The target, a leucine-rich repeat protein from Perkinsela sp. CCAP 1560/4 (possibly one domain of it): MVVDGLPATMKDLRLSNNQFIGEISLESLPERLQYLDIANNQLSGAICLTSLPPALIQLFLEGNHFEGSLDLTQLPTTLQSIQLCDNIFSGTIDLGHLPPTVSHLSASNNNLSGTLRVPPSVQFTREGNTKLTLEFMPEKELF

The starting minibinder: QDELDEVLEELFKIFSSNKISSLKIAPSRDGAMVQIYNKEGDEFAYFRAVEGDFKESDIIDFLKAIIKELEELFKKQ

The two are predicted to dock like this:
């Protein structure tokens, strides 16, 4: 999927619920992009999350065949919601560097592994990653 | 304008053989909006540009990108 020809003025792009195939380069997206929804296609390959558009607010990638590892440590400070569920992402993820704006992160139904801590401000979903364990921190006081 | 007509003609040739049937282009103060629909009325693609910088060439560039992806998709069928 080729995105390097998209208009520089693009703010919103929605291509969800189609049969698009191939790989996508997220680093080639227009720098003013705020909303990207490419969910529910047949997109494949690895993705890079470390060079996302600096104004990005929502990133919906769910329901594809994306694979490889995820680096969530360099997300734009405007990002509020990221949906990665229903792919074949693997490896471990680090939620310790999420921008404070992130309130929703879906990673259900992937091949993620390891142990992770979820910031209390984030609605995080991880069901369907059989090798992934959440670390629960003891409450300071018991209720 | 002639380039837009050519791109639209190419797009509808692909659409007519693959049940994608309509396109809406709506320039506004909030930016350009392009919507493409299938024959069932479901949204196929949506684009919005930032306000104040809308150009016909933005529509053309978006449509050319969509055509390219559709040609790749249907070539492999």
């Amino acid at each position: 999927m080729v995105v390097d020809g998209l208009p520089a003025t693009m703010k919103d792009l929605r291509l969800s619920n189609n049969q698009f195939i191939g790989e996508i380069s997220l680093e080639s997206l227009p720098e003013r992009l705020q909303y990207l929804d490419i969910a529910n296609n047949q997109l494949s390959g690895a993705i890079c999350l470390t060079s996302l558009p600096p104004a990005l607010i929502q990133l919906f990638l769910e329901g594809n065949h994306f694979e490889g590892s995820l680096d969530l440590t360099q997300l734009p400070t405007t990002l509020q919601s990221i949906q990665l569920c229903d792919n074949i992402f693997s490896g471990t993820i680090d939620l310790g560097h999420l921008p404070p704006t992130v309130s929703h992160l879906s990673a259900s139904n992937n091949n993620l592994s390891g142990t992770l801590r979820v910031p209390p401000s984030v609605q995080f979903t991880r069901e369907g990653n059989t090798k992934l364990t959440l670390e629960f921190m003891p409450e300071k006081e018991l209720f | 304008q002639d380039e837009l007509d050519e791109v639209l003609e190419e797009l509808f040739k692909i659409f007519s053989s693959n049940k994608i049937s309509s396109l809406k282009i709506a320039p506004s103060r909030d930016g350009a909006m392009v919507q493409i629909y299938n024959k069932e009325g479901d949204e196929f693609a949506y684009f919005r540009a930032v306000e104040g910088d809308f150009k016909e060439s933005d529509i053309i560039d978006f449509l050319k990108a969509i055509i390219k992806e559709l040609e790749e998709l249907f070539k492999k069928q």

The binder's third strand pairs with the target's backbone at Thr9, Lys11, Asp12 and Arg14, while its second helix lies against target loop residues including Met1, Pro7 and Phe20. All structures and binding effects here are model predictions, and experiments could show something different.

Each variant mutates the template, meaning the best binder so far.

## Positions 43 and 47

What happens on changing glutamate 43 to lysine and phenylalanine 47 to methionine?

Predicted affinity decreases sharply, and no reliable pose emerges. In the template, loop residue Glu43 forms a salt bridge with the target's Arg14, and strand residue Phe47 rests on its Pro7 and Met10. Charge repulsion or the missing ring could be responsible.

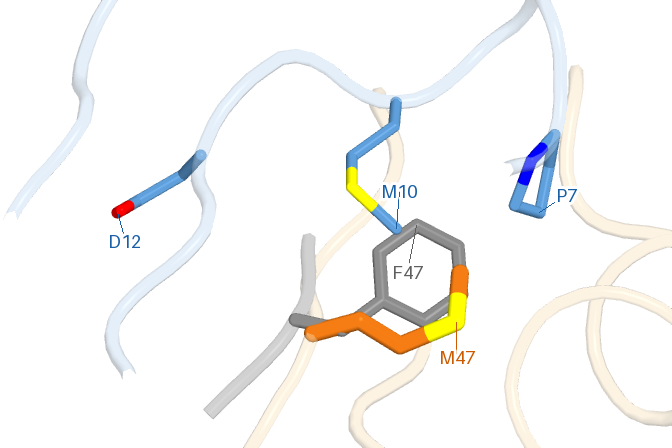
Phenylalanine 47 (old, gray) to methionine (new, orange), with target Pro7, Met10 and Asp12 in blue. Each close-up shows one of several predicted models, with close polar atoms joined by dashes; only those that persist from model to model count as bonds in the text.

## Position 58

How does aspartate 58 to glutamate fare?

It ranks worse, and its placement is uncertain. Asp58, on the second helix, touches the target's Pro7 and Thr9 and hydrogen-bonds to the threonine. Glutamate keeps the charge, so its extra length may be the problem.

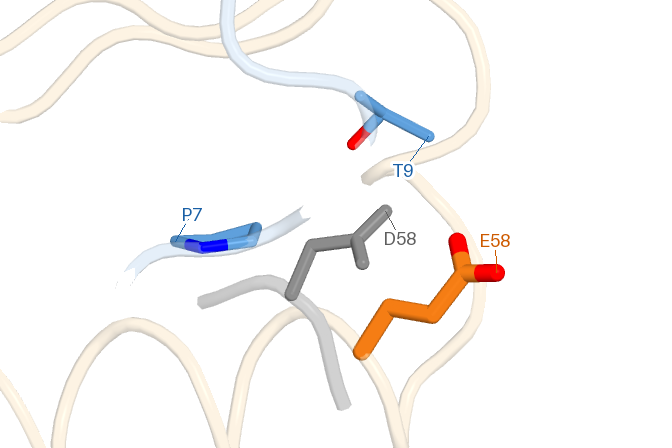
Aspartate 58 to glutamate, overlaid on the template's pose, with target Pro7 and Thr9.

## Position 43

What does glutamate 43 to glutamine do?

Predicted affinity decreases, again without a dependable pose. Glutamine is similar in size but neutral, which suggests that the salt bridge to the target's Arg14 helps hold the binder in place.

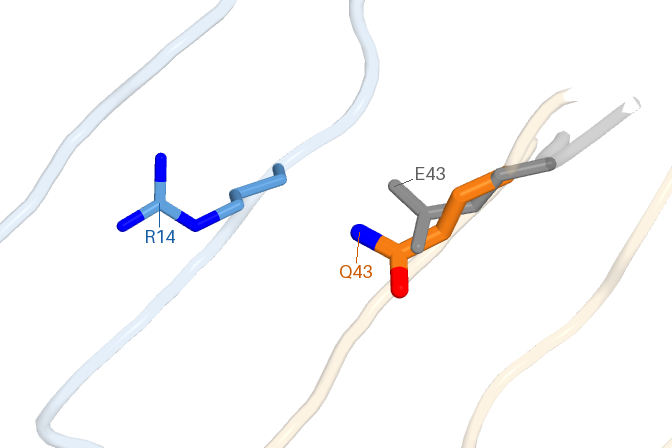
Glutamate 43 to glutamine, with target Arg14.

## Position 69

What follows from glutamate 69 to phenylalanine?

Predicted affinity increases greatly, and this variant becomes the template. Glu69, on the second helix, lay against the target's Met1 and Phe20 and hydrogen-bonded to its Val2 backbone. Phe69 instead meets target Val3, Leu6 and Leu15, a nonpolar cluster that probably suits a ring far better than a charge. Meanwhile, the binder's Phe47 trades target Pro7 for Leu13, its Ala65 reaches Pro7, and its Glu51 reaches Thr9.

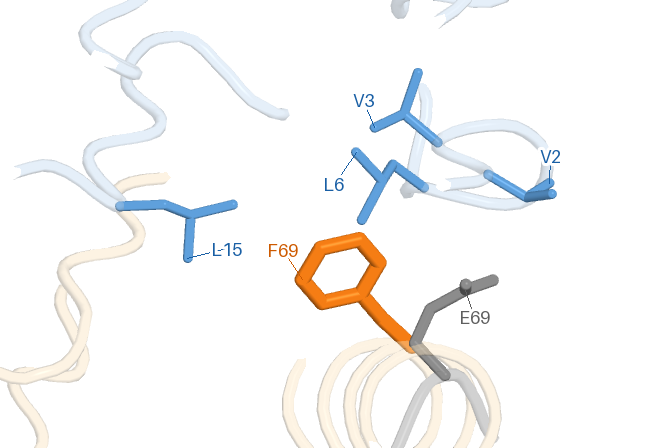
Glutamate 69 to phenylalanine, with the old binder overlaid on the new pose, beside target Val2, Val3, Leu6 and Leu15.

## Positions 50 and 76

What about valine 50 to glutamate together with lysine 76 to serine?

The pair ranks better, and both mutations join the template. Like the valine, Glu50 pairs its backbone with the target's Thr9 and touches its Lys11. On the helix, Lys76 grazed target Val2, and Ser76 grazes Met1 and Val2. Both mutations make the binder more negative, which might suit Lys11, but the contacts neither explain the gain nor single out its source.

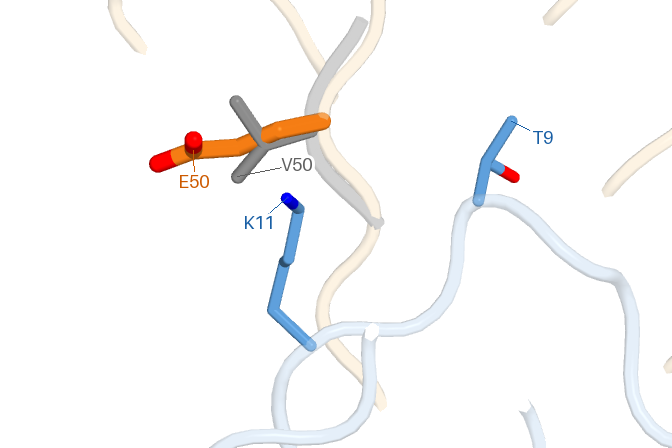
Valine 50 to glutamate, with target Thr9 and Lys11.

## Position 47

How does phenylalanine 47 to leucine compare?

It ranks worse. Leucine still touches the target's Met10 and Leu13, and the binder even gains a salt bridge from Glu50 to target Lys11 and a hydrogen bond from Ser76 to the Val2 backbone. These contacts do not account for the decline; perhaps leucine fills the space less completely than a ring.

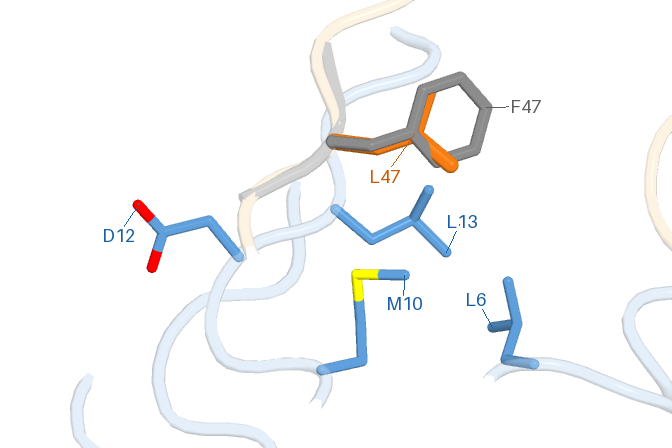
Phenylalanine 47 to leucine, with target Leu6, Met10, Asp12 and Leu13.

## Positions 47 and 51

Where do phenylalanine 47 to arginine and glutamate 51 to asparagine lead?

Predicted affinity decreases steeply, and the binder cannot be placed with confidence. Phe47 lay on the target's Met10 and Leu13, and loop residue Glu51 on its Thr9. A charge against those two nonpolar side chains is plausibly costly, although Asn51 may also contribute.

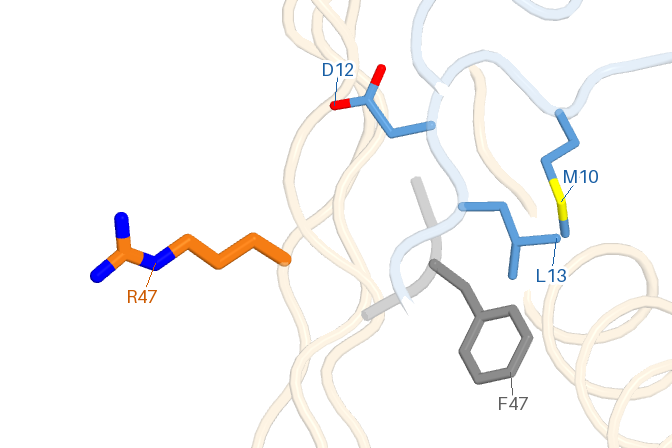
Phenylalanine 47 to arginine, overlaid on the template's pose, with target Met10, Asp12 and Leu13.

## Position 47 again

What does phenylalanine 47 to methionine do on its own?

The variant ranks far worse. Met47 keeps the target's Met10 but exchanges Leu13 for Pro7. Since leucine also falls short, being hydrophobic seems insufficient here, and the ring's broad, rigid shape probably matters.

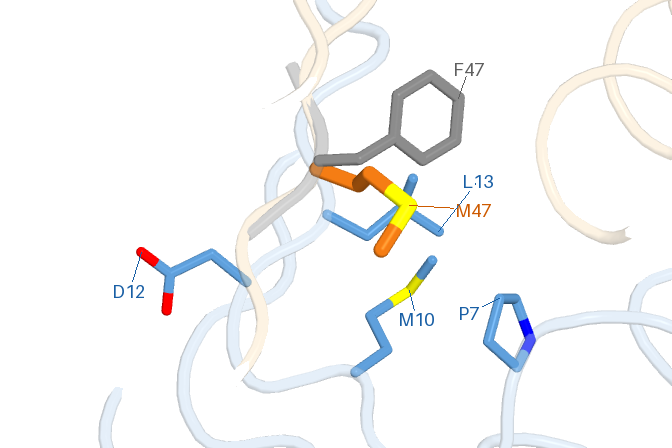
Phenylalanine 47 to methionine, with target Pro7, Met10, Asp12 and Leu13.

## Positions 44 and 49

What comes of phenylalanine 44 to isoleucine with alanine 49 to serine?

A large decrease in predicted affinity follows. Both sit on the third strand. Ile44 retains the backbone hydrogen bond to the target's Asn18 but loses the ring's packing on Asn18 and Phe20. Ser49 hydrogen-bonds to target Thr9, which alanine simply touched. The binder shifts, with its Phe69 leaving target Leu15 and its Leu73 leaving Met1 and Phe20. The lost ring is a likely cause, though the mutations are not separated.

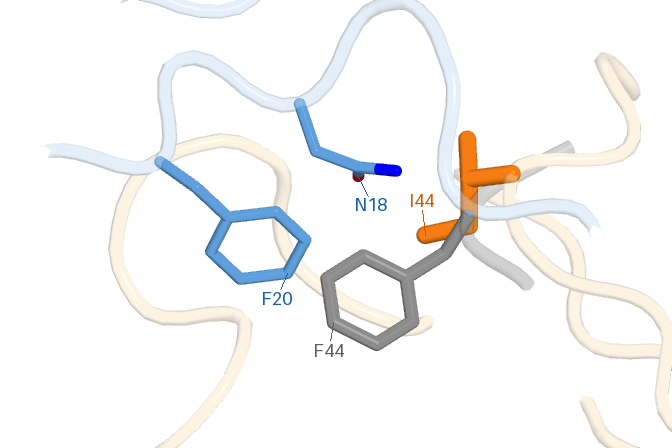
Phenylalanine 44 to isoleucine, with target Asn18 and Phe20.

## Position 69 again

How does phenylalanine 69 to leucine turn out?

It ranks far worse. Leucine still reaches the target's Val3 and Leu15 but misses Leu6, and the binder's Gln77 loses a hydrogen bond to the target's Ile21 backbone. The smaller side chain apparently cannot span the whole nonpolar cluster.

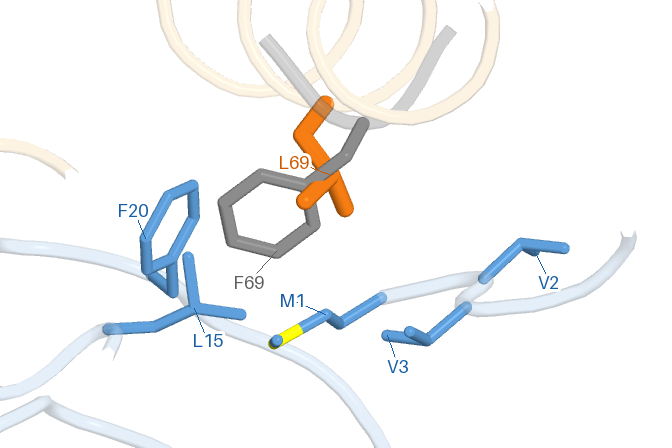
Phenylalanine 69 to leucine, with the old binder overlaid on the new pose, beside target Met1, Val2, Val3, Leu15 and Phe20.

## Position 49

What is the effect of alanine 49 to tryptophan?

Predicted affinity is essentially unchanged, so the template keeps alanine. Both residues lean on the target's Thr9, and the large ring finds no further partner, suggesting spare room with little to grip. A salt bridge appears between binder Glu50 and target Lys11, without evident benefit.

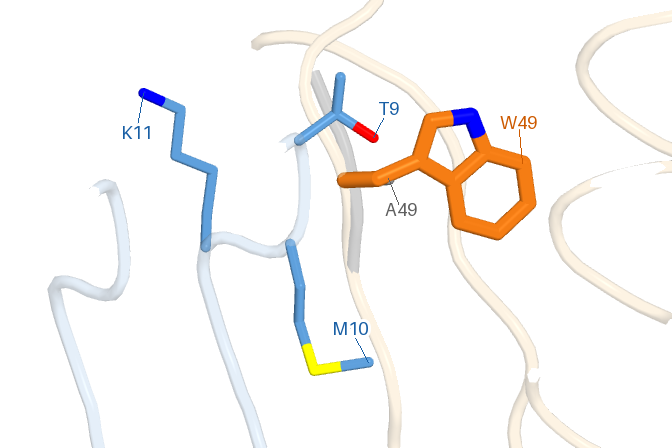
Alanine 49 to tryptophan, with target Thr9, Met10 and Lys11.

## Position 44

What happens with phenylalanine 44 to valine?

Predicted affinity decreases greatly. As with isoleucine, the backbone bond to the target's Asn18 survives while the packing on Asn18 and Phe20 disappears. The binder shifts again, bringing its Phe15 onto target Leu15 and Phe20 and taking Phe69 off Leu15. This single mutation supports the idea that the ring at 44 steadies the pose.

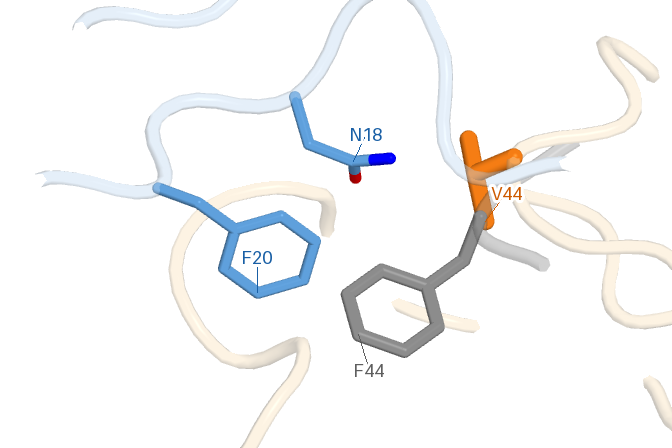
Phenylalanine 44 to valine, with target Asn18 and Phe20.

## Position 76

How does serine 76 to asparagine fare?

It ranks about level, and serine stays. Serine brushes the target's Met1 and Val2, and asparagine only Val2, so this position seems peripheral. The bridge from binder Glu50 to target Lys11 reappears, again with no clear gain.

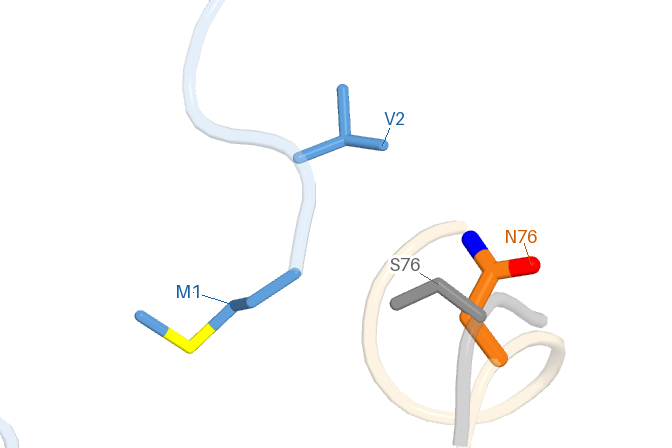
Serine 76 to asparagine, with target Met1 and Val2.

## Position 65

What does alanine 65 to valine bring?

Predicted affinity hardly moves, and the template retains alanine. This helix residue already touches the target's Pro7, and valine adds Leu6. The extra bulk seems to fit without contributing much.

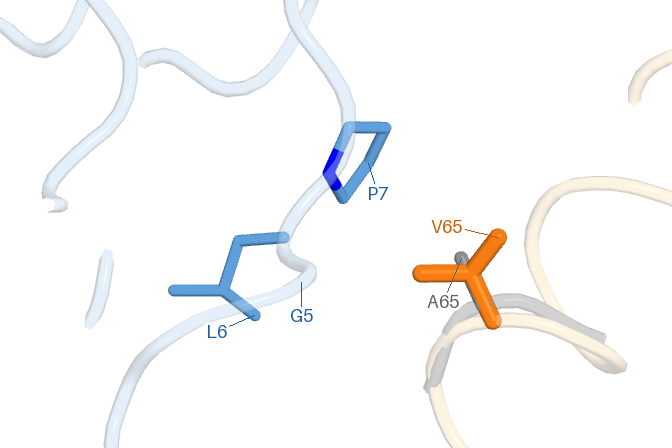
Alanine 65 to valine, with target Gly5, Leu6 and Pro7.

## Position 45

What results from alanine 45 to tryptophan?

The variant ranks far worse. Ala45, on the third strand, only skims the target's Arg14 and Leu15. Tryptophan presses on target Leu15, Asn18 and Phe20 and hydrogen-bonds to Asn18. However, the binder's Glu43 loses its salt bridge to Arg14, and Phe44 loses its backbone bond to Asn18 and its contact with Phe20. The added bulk appears to displace more valuable interactions.

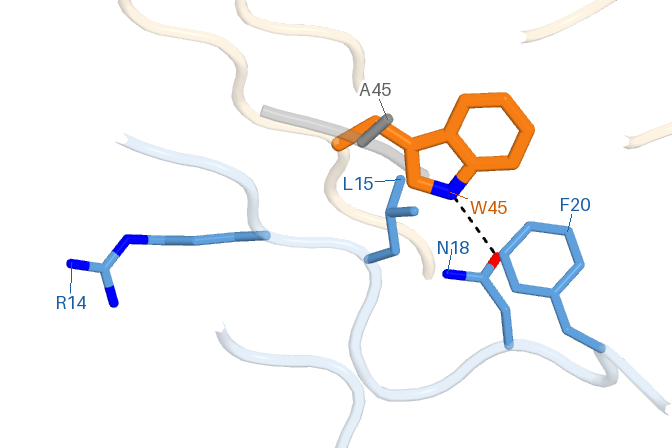
Alanine 45 to tryptophan, with target Arg14, Leu15, Asn18 and Phe20.

## Position 77

How does glutamine 77 to alanine compare?

Predicted affinity decreases. Gln77, the binder's last residue, lies against the target's Phe20 and hydrogen-bonds to its Ile21 backbone. Alanine makes only glancing contact with either, so glutamine's reach and polar tip probably help secure this end.

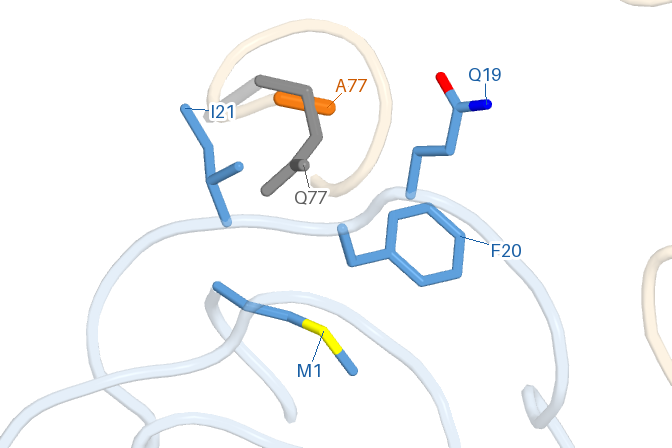
Glutamine 77 to alanine, with target Met1, Gln19, Phe20 and Ile21.

## Positions 45 and 46

What follows from alanine 45 to leucine with tyrosine 46 to phenylalanine?

The pair ranks worse. Leu45 gains packing on the target's Leu15 and Phe20. Phe46 preserves tyrosine's contacts with target Asp12 and Arg14, including the backbone pairing with Arg14. The contacts leave the decrease unexplained: crowding at 45 would fit the tryptophan result, but the missing hydroxyl could also matter.

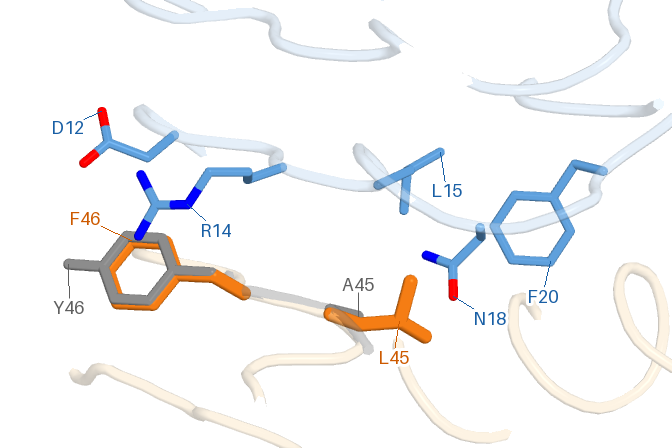
Alanine 45 to leucine and tyrosine 46 to phenylalanine, with target Asp12, Arg14, Leu15, Asn18 and Phe20.

## What the target wants

The best design combines glutamate 69 to phenylalanine, valine 50 to glutamate and lysine 76 to serine. It ranks far better than the start, and its interface is predicted with confidence.

Its sequence: QDELDEVLEELFKIFSSNKISSLKIAPSRDGAMVQIYNKEGDEFAYFRAEEGDFKESDIIDFLKAIIKFLEELFKSQ

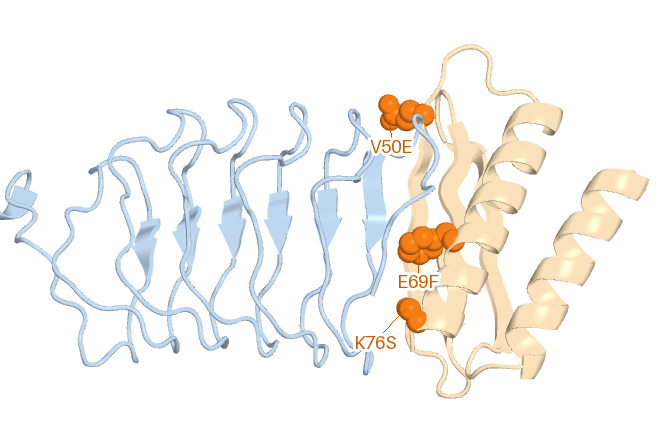
The final complex, with the target pale blue, the binder pale orange and side chains that differ from the start as orange spheres.

The predictions favor a binder strand paired with the target's backbone through positions 46, 48 and 50, supported by three phenylalanines. Phe44 covers target Asn18 and Phe20, Phe47 covers Met10 and Leu13, and Phe69 covers Val3, Leu6 and Leu15.

Around them, the predictions favor an acid at 43 facing the target's Arg14, the short aspartate at 58 (tested only in the starting design), and glutamine at 77 reaching the target's Ile21 backbone. Glu50 and Ser76 are favored as a pair. The binder's Arg48 also forms a salt bridge with target Asp12, and its Phe62 and Leu73 add nonpolar packing, though none of these is varied.

Positions 49 and 65 tolerate the larger side chains tried singly, and 76 accepts asparagine, all without predicted gain. The changes to avoid, by these predictions, are replacing any of the three rings with an aliphatic side chain, putting a charge at 47 or 69, removing the charge at 43, and adding bulk at 45.